Scientist: The target is an FlgD Ig-like domain-containing protein from the FCB group, possibly just one domain: MQLKQNYPNPFNPATTIPFALSADLFANGHRPVVSLKIYNVLAQLVATPILQGSGEQVDNLQLSCSSATECSFSAYWDGNVRSTGQQAASGVYIYQLVVDGRRFTKKMIIMK

The starting design is an 89-residue minibinder: NYEEDEIFIILLKAKSEAEDEGGEGVSRYSVLYAMYEEIKSSDSIRMLRTLLAEVEKIRKNAPVNEFQARALDFYERLIKRKIKELEAQ

Predicted complex (target, then binder):
Amino acid sequence: MQLKQNYPNPFNPATTIPFALSADLFANGHRPVVSLKIYNVLAQLVATPILQGSGEQVDNLQLSCSSATECSFSAYWDGNVRSTGQQAASGVYIYQLVVDGRRFTKKMIIMK
Amino acid sequence: NYEEDEIFIILLKAKSEAEDEGGEGVSRYSVLYAMYEEIKSSDSIRMLRTLLAEVEKIRKNAPVNEFQARALDFYERLIKRKIKELEAQ
């Protein structure tokens, strides 16, 4: 499985966060539980992006896939802080993918 | 040195987990560790200065709890040390 670099990066105001899950995570009818969360430098939660296609927040979301090898997904963040509805400030942010308890991180940069 | 930094991050993990509310401590630790790794592996003084400015902005403008204050102090020290290392190359 792979957490990929967001694009555009740097961005203003919105970005796409691609990730791929190995098909073996879906074996035997298993549906992996996925969260994708965005944090600031203090590890404070800034936002939970939505899954493209379904529009569901990627927060303990069960995913499905019928591909034999790999399943590709994209999440979208409009750049707004969840708690305030205001646009996030310029800076460095961490996005973290959690798949069945395994954690993957990358950085992204907002540049206004 | 970076071994001492790793020990400090482990202590931050223990503190974060002791204050855990519904698993937030585990997520907080993993994000703090990811940020530490980003700083340690960085080759961009520009990115490090942007991050340092962000840390200083938070310290000046936001009330922070004791744990957040310790994390800010740690990141400020780490960023400054990394900038000095890169400038010496």

How does it sit?

Colleague: All structures and binding changes here are computed predictions, not observations. The binder's helix 2 lays Val31 and Met35 against target Ile94, while its Glu38 forms a salt bridge with target Lys107. Helix 3 covers target Val41 and Val92, and helix 4 reaches target Leu42.

Scientist: Does the first trial, Glu38→Asp with Leu51→Glu, impair binding?

Colleague: Yes, predicted binding is impaired. Glu38 pairs with target Lys107, and Leu51 on helix 3 touches target Val41 and Val92. The variant cannot be placed reliably. A shorter acid or a charge beside valines could be responsible.

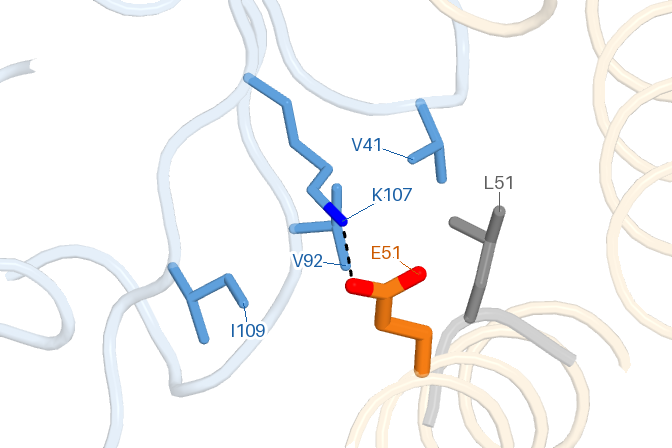
Leu51→Glu near target Val41, Val92, Lys107 and Ile109, with the old side chain gray, the new orange and target residues blue. Throughout, dashed lines are the polar contacts of just the one model drawn; the description keeps to bonds found in a majority of the models.

Scientist: Is Ala34→Gly with Glu38→Ser favourable?

Colleague: No, it is predicted to be unfavourable. Ala34 originally rests against target Thr105, and the new arrangement is uncertain. Glycine may loosen helix 2, and serine cannot form the salt bridge, but their effects aren't separable.

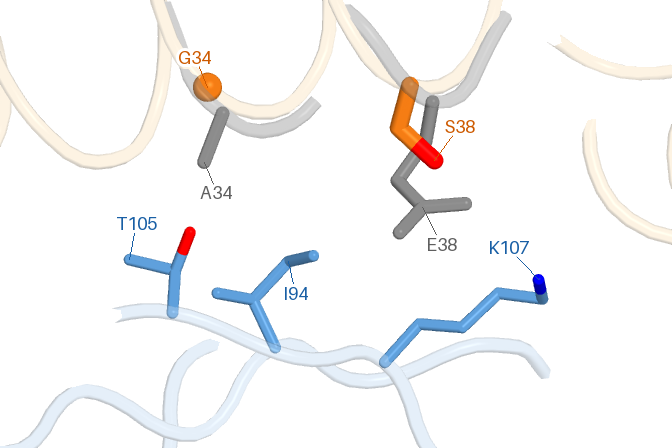
Ala34→Gly and Glu38→Ser overlaid on the earlier pose, with target Ile94, Thr105 and Lys107.

Scientist: What does Arg46→Tyr do to affinity?

Colleague: Nothing meaningful; predicted affinity holds steady. On helix 3, tyrosine leans against target Met111, which arginine only grazes. Losses elsewhere, including binder Ser30's hydrogen bond to target Gln96, may offset that. The starting design remains the parent sequence.

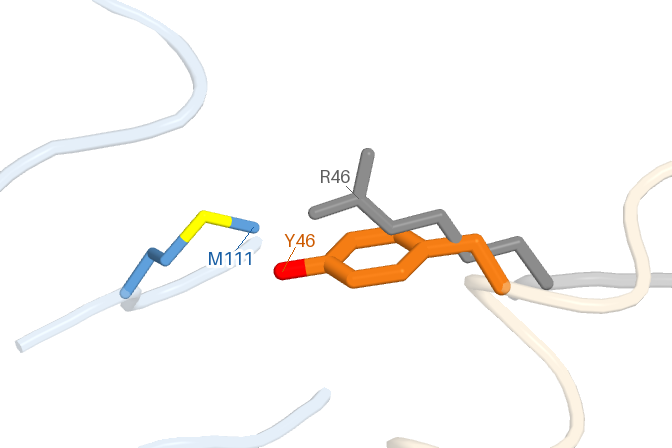
Arg46→Tyr beside target Met111.

Scientist: What would you expect from Thr50→Phe?

Colleague: Expect much stronger binding. Threonine makes no lasting contact from helix 3, whereas phenylalanine reaches target Gly91, Val92, Ile109 and Met111. The ring probably covers a hydrophobic patch that threonine leaves exposed. This swap joins the parent sequence.

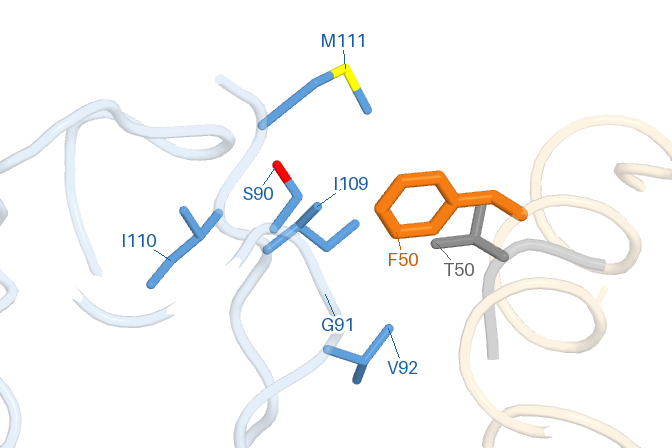
Thr50→Phe among target Gly91, Val92, Ile109 and Met111.

Scientist: Does Val26→Tyr with Ser30→Asn impair binding?

Colleague: Yes, modelled binding is weaker. On helix 2, tyrosine keeps valine's contact with target Arg103, while asparagine keeps the hydrogen bond to target Gln96 and adds contact with target Thr105. These contacts don't explain the decline.

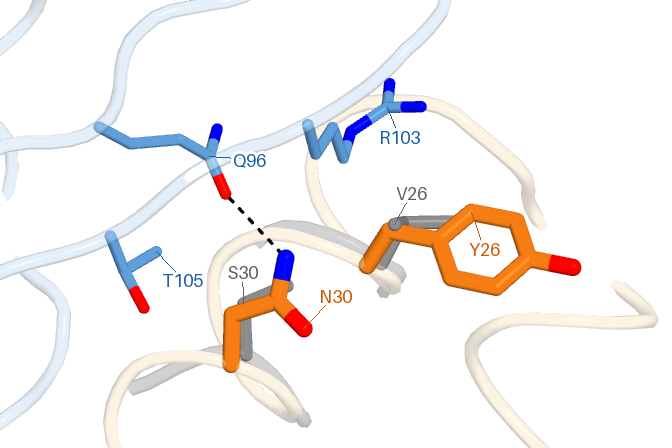
Val26→Tyr and Ser30→Asn with target Gln96, Arg103 and Thr105.

Scientist: Is Gly23→Arg a favourable swap?

Colleague: No, the prediction is unfavourable. This loop glycine has no stable partner, and arginine brings a positive charge near target Arg103. Repulsion is plausible, as is a cost from losing glycine's flexibility.

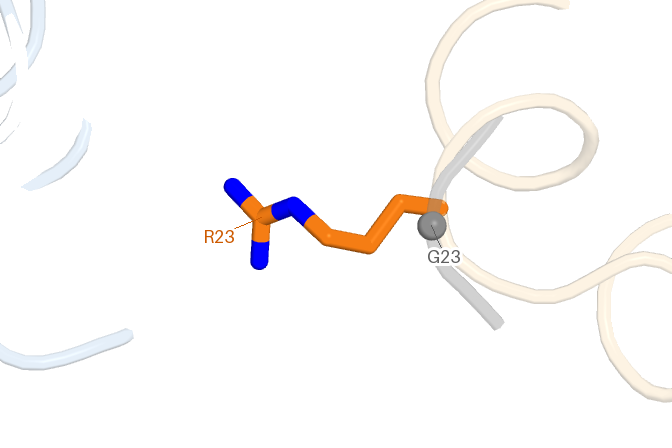
Gly23→Arg, with no target residue close enough to draw.

Scientist: What does Met35→Trp do to affinity?

Colleague: It lowers predicted affinity sharply. Methionine touches target Val41, Val92 and Ile94. Tryptophan adds target Tyr93 and Asn40, hydrogen bonding to the latter's backbone, but binder Ser27, Val31 and Phe67 lose contacts. Its bulk may keep the surrounding interface from settling.

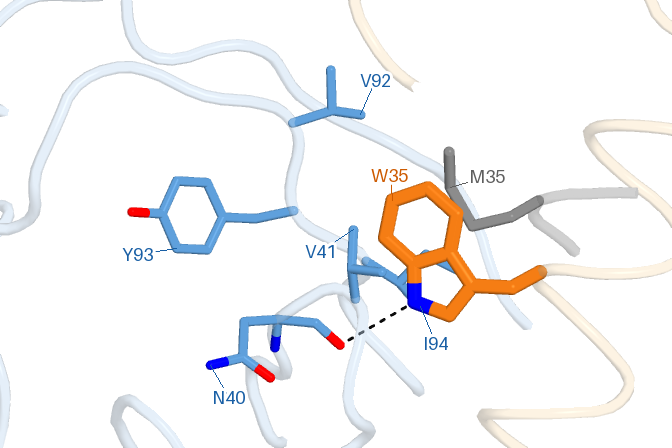
Met35→Trp among target Asn40, Val41, Val92, Tyr93 and Ile94.

Scientist: What should I expect from Leu72→Ile?

Colleague: Expect weaker binding. Both side chains touch target Leu42 from helix 4, but binder Phe67 loses contact with target Ala43. Branching nearer the backbone may disturb the local fit.

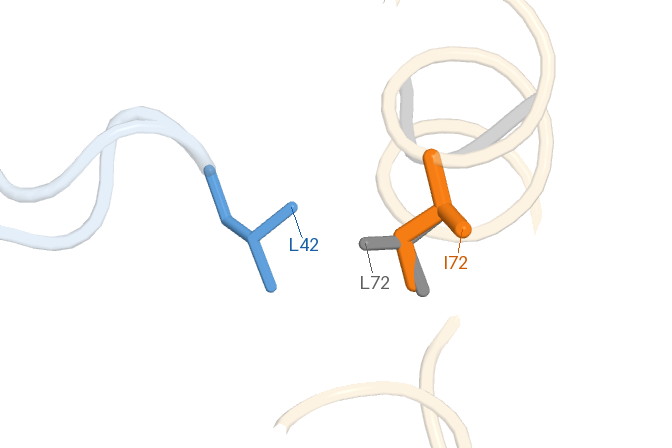
Leu72→Ile beside target Leu42.

Scientist: Does Glu38→Arg impair binding?

Colleague: Yes, severely in the prediction. The acid paired with target Lys107 becomes a positive side chain, and no reliable bound arrangement emerges. Repulsion probably replaces attraction, and every trial removing this glutamate has fared worse.

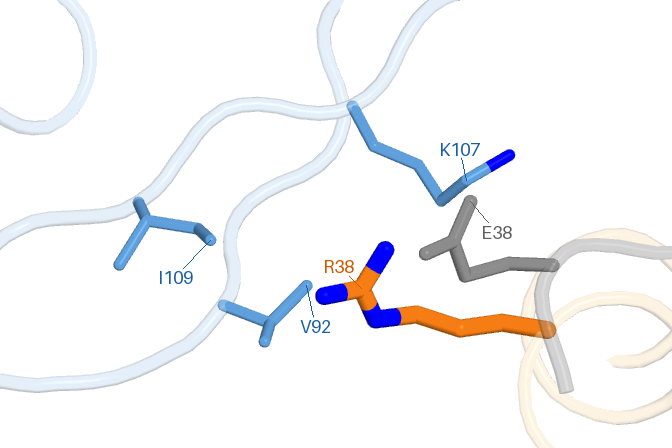
Glu38→Arg near target Val92, Lys107 and Ile109.

Scientist: Could you say whether Tyr75→Glu is favourable?

Colleague: It is predicted to be strongly unfavourable. From helix 4, tyrosine lies against target Val41 and hydrogen bonds to its backbone. Glutamate keeps the contact but loses the bond, and its charge probably suits this nonpolar spot poorly.

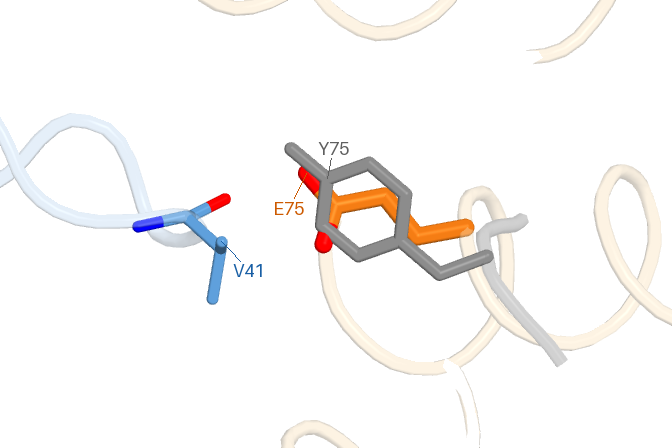
Tyr75→Glu beside target Val41.

Scientist: How does Gln68→Lys affect affinity?

Colleague: Computed affinity falls steeply. Both residues touch target Leu42 from helix 4, while contacts along helix 2 rearrange. A charge beside leucine may be costly, though the contacts alone don't explain so large a drop.

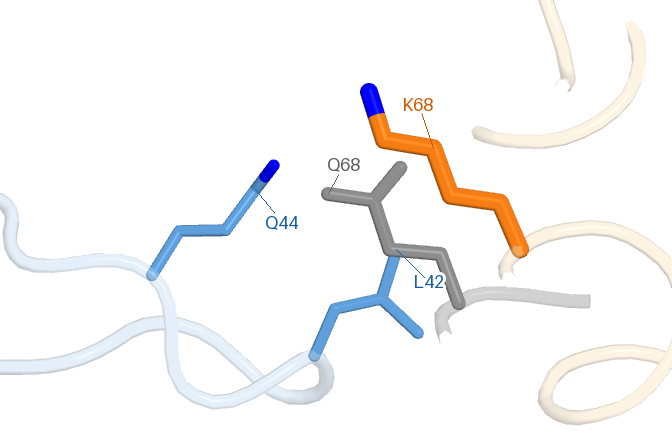
Gln68→Lys near target Leu42 and Gln44.

Scientist: What would you expect with Met35→Val?

Colleague: Expect stronger binding, probably. Valine keeps target Val41 and Ile94 but gives up Val92. Binder Ser27 trades target Tyr39 for hydrogen bonds to target Gln96 and Arg103, and binder Gly23's backbone also bonds to that arginine. A smaller side chain may seat helix 2 better, consistent with tryptophan's result. However, Ser27 switches similarly in the previous two trials, so that alone is no explanation. Val35 enters the parent sequence.

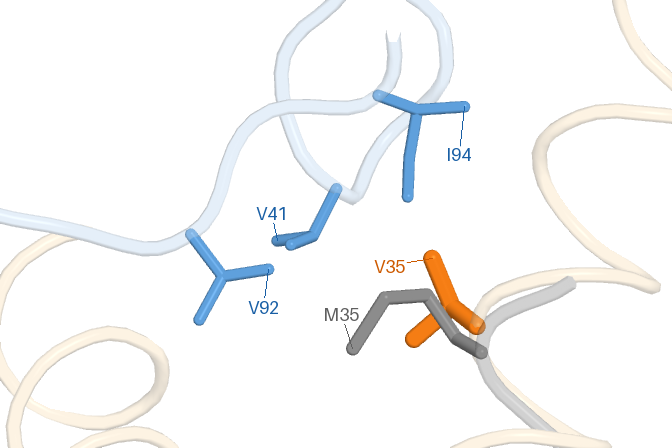
Met35→Val with target Val41, Val92 and Ile94.

Scientist: Does Ala34→Lys with Ile58→Leu impair binding?

Colleague: No, it improves predicted binding. Alanine only brushes target Thr105, whereas lysine extends along target Ile94, Thr105 and Lys106, presumably using its hydrocarbon stem. On helix 3, leucine meets target Leu42, which isoleucine scarcely reaches. Either swap could supply the gain, and both pass into the parent sequence.

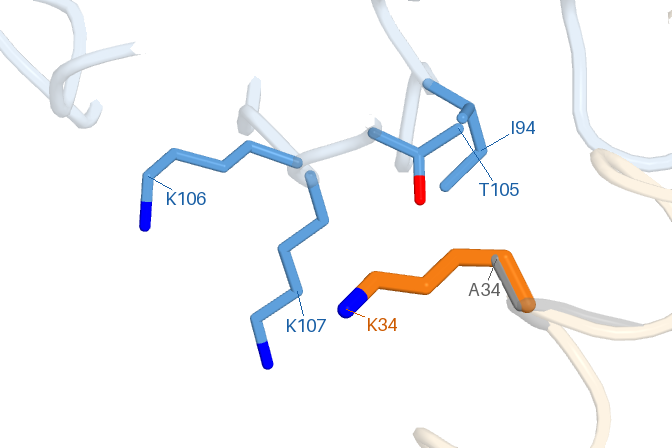
Ala34→Lys with target Ile94, Thr105, Lys106 and Lys107.

Scientist: Is Ser27→Gly with Val31→Thr favourable?

Colleague: No, it is computed to be unfavourable. Glycine bonds to target Gln96 through its backbone but loses serine's bond to target Arg103. Threonine retains valine's contacts with target Tyr39, Ala43 and Ile94 and bonds to Gln96, while binder Ser30 loses its bond there. Lost bonds, a floppier helix or added polarity could each contribute.

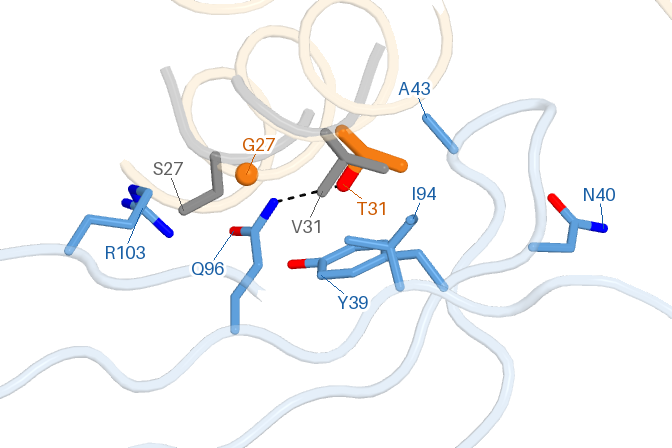
Ser27→Gly and Val31→Thr near target Tyr39, Ala43, Ile94, Gln96 and Arg103.

Scientist: What does Glu54→Gln do to affinity?

Colleague: Predicted affinity holds steady. From helix 3, both residues touch target Val41, Gly91 and Val92 and hydrogen bond to the Val92 backbone, so the charge seems dispensable. The parent sequence keeps glutamate.

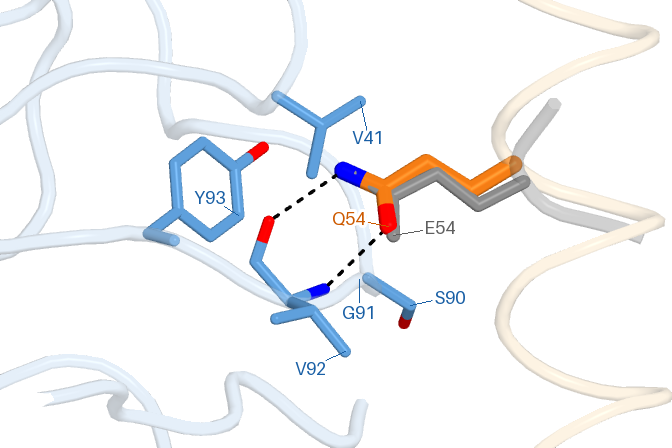
Glu54→Gln with target Val41, Gly91 and Val92.

Scientist: What would you expect from Glu21→Pro?

Colleague: Expect roughly unchanged binding. Neither residue engages the target steadily from this loop. Binder Glu24 gains a hydrogen bond to target Tyr39, perhaps offsetting those lost by binder Gly23 and Ser30. The swap isn't kept.

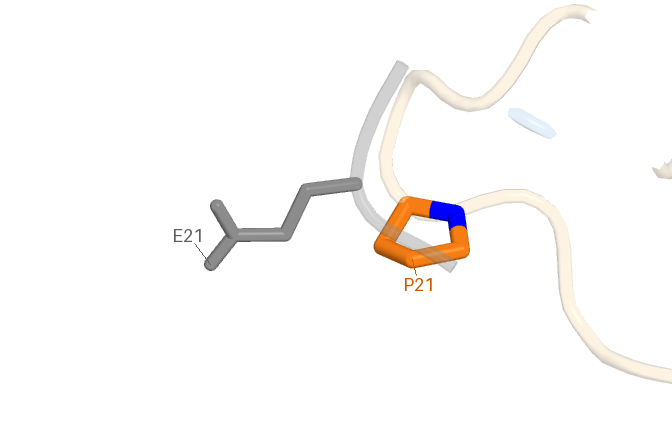
Glu21→Pro, with the old binder overlaid on the new pose and no target residue close enough to draw.

Scientist: Which design is best overall?

Colleague: The one carrying Ala34→Lys, Met35→Val, Thr50→Phe and Ile58→Leu. It is predicted to bind far better than the start, with a confidently modelled interface.

Its sequence is: NYEEDEIFIILLKAKSEAEDEGGEGVSRYSVLYKVYEEIKSSDSIRMLRFLLAEVEKLRKNAPVNEFQARALDFYERLIKRKIKELEAQ

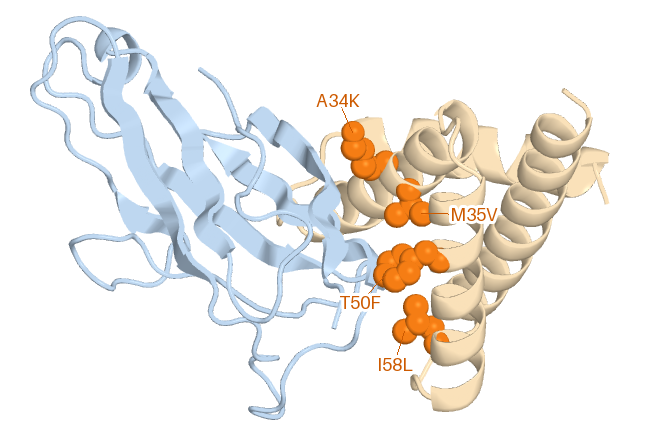
The final complex, with the target pale blue, the binder pale orange and side chains that differ from the start as orange spheres.

Scientist: So what does this target want from a binder?

Colleague: The predictions favour hydrophobic side chains sized to their sites: an aromatic ring at binder position 50 over target Val92, Ile109 and Met111, and compact valine at 35 against target Val41 and Ile94. Binder Lys34 and Leu58 are favoured as a pair, and leucine beats isoleucine at 72.

Around that core, they favour keeping binder Glu38 opposite target Lys107, binder Tyr75 bonded to the target's Val41 backbone and, less certainly, binder Ser27 and Ser30 near target Gln96. Binder position 54 accepts glutamate or glutamine. On the binder, they argue against great bulk at 35, positive charge at 23 or 38 facing the target's basic residues, and new charges at 68 or 75 beside its hydrophobic loop.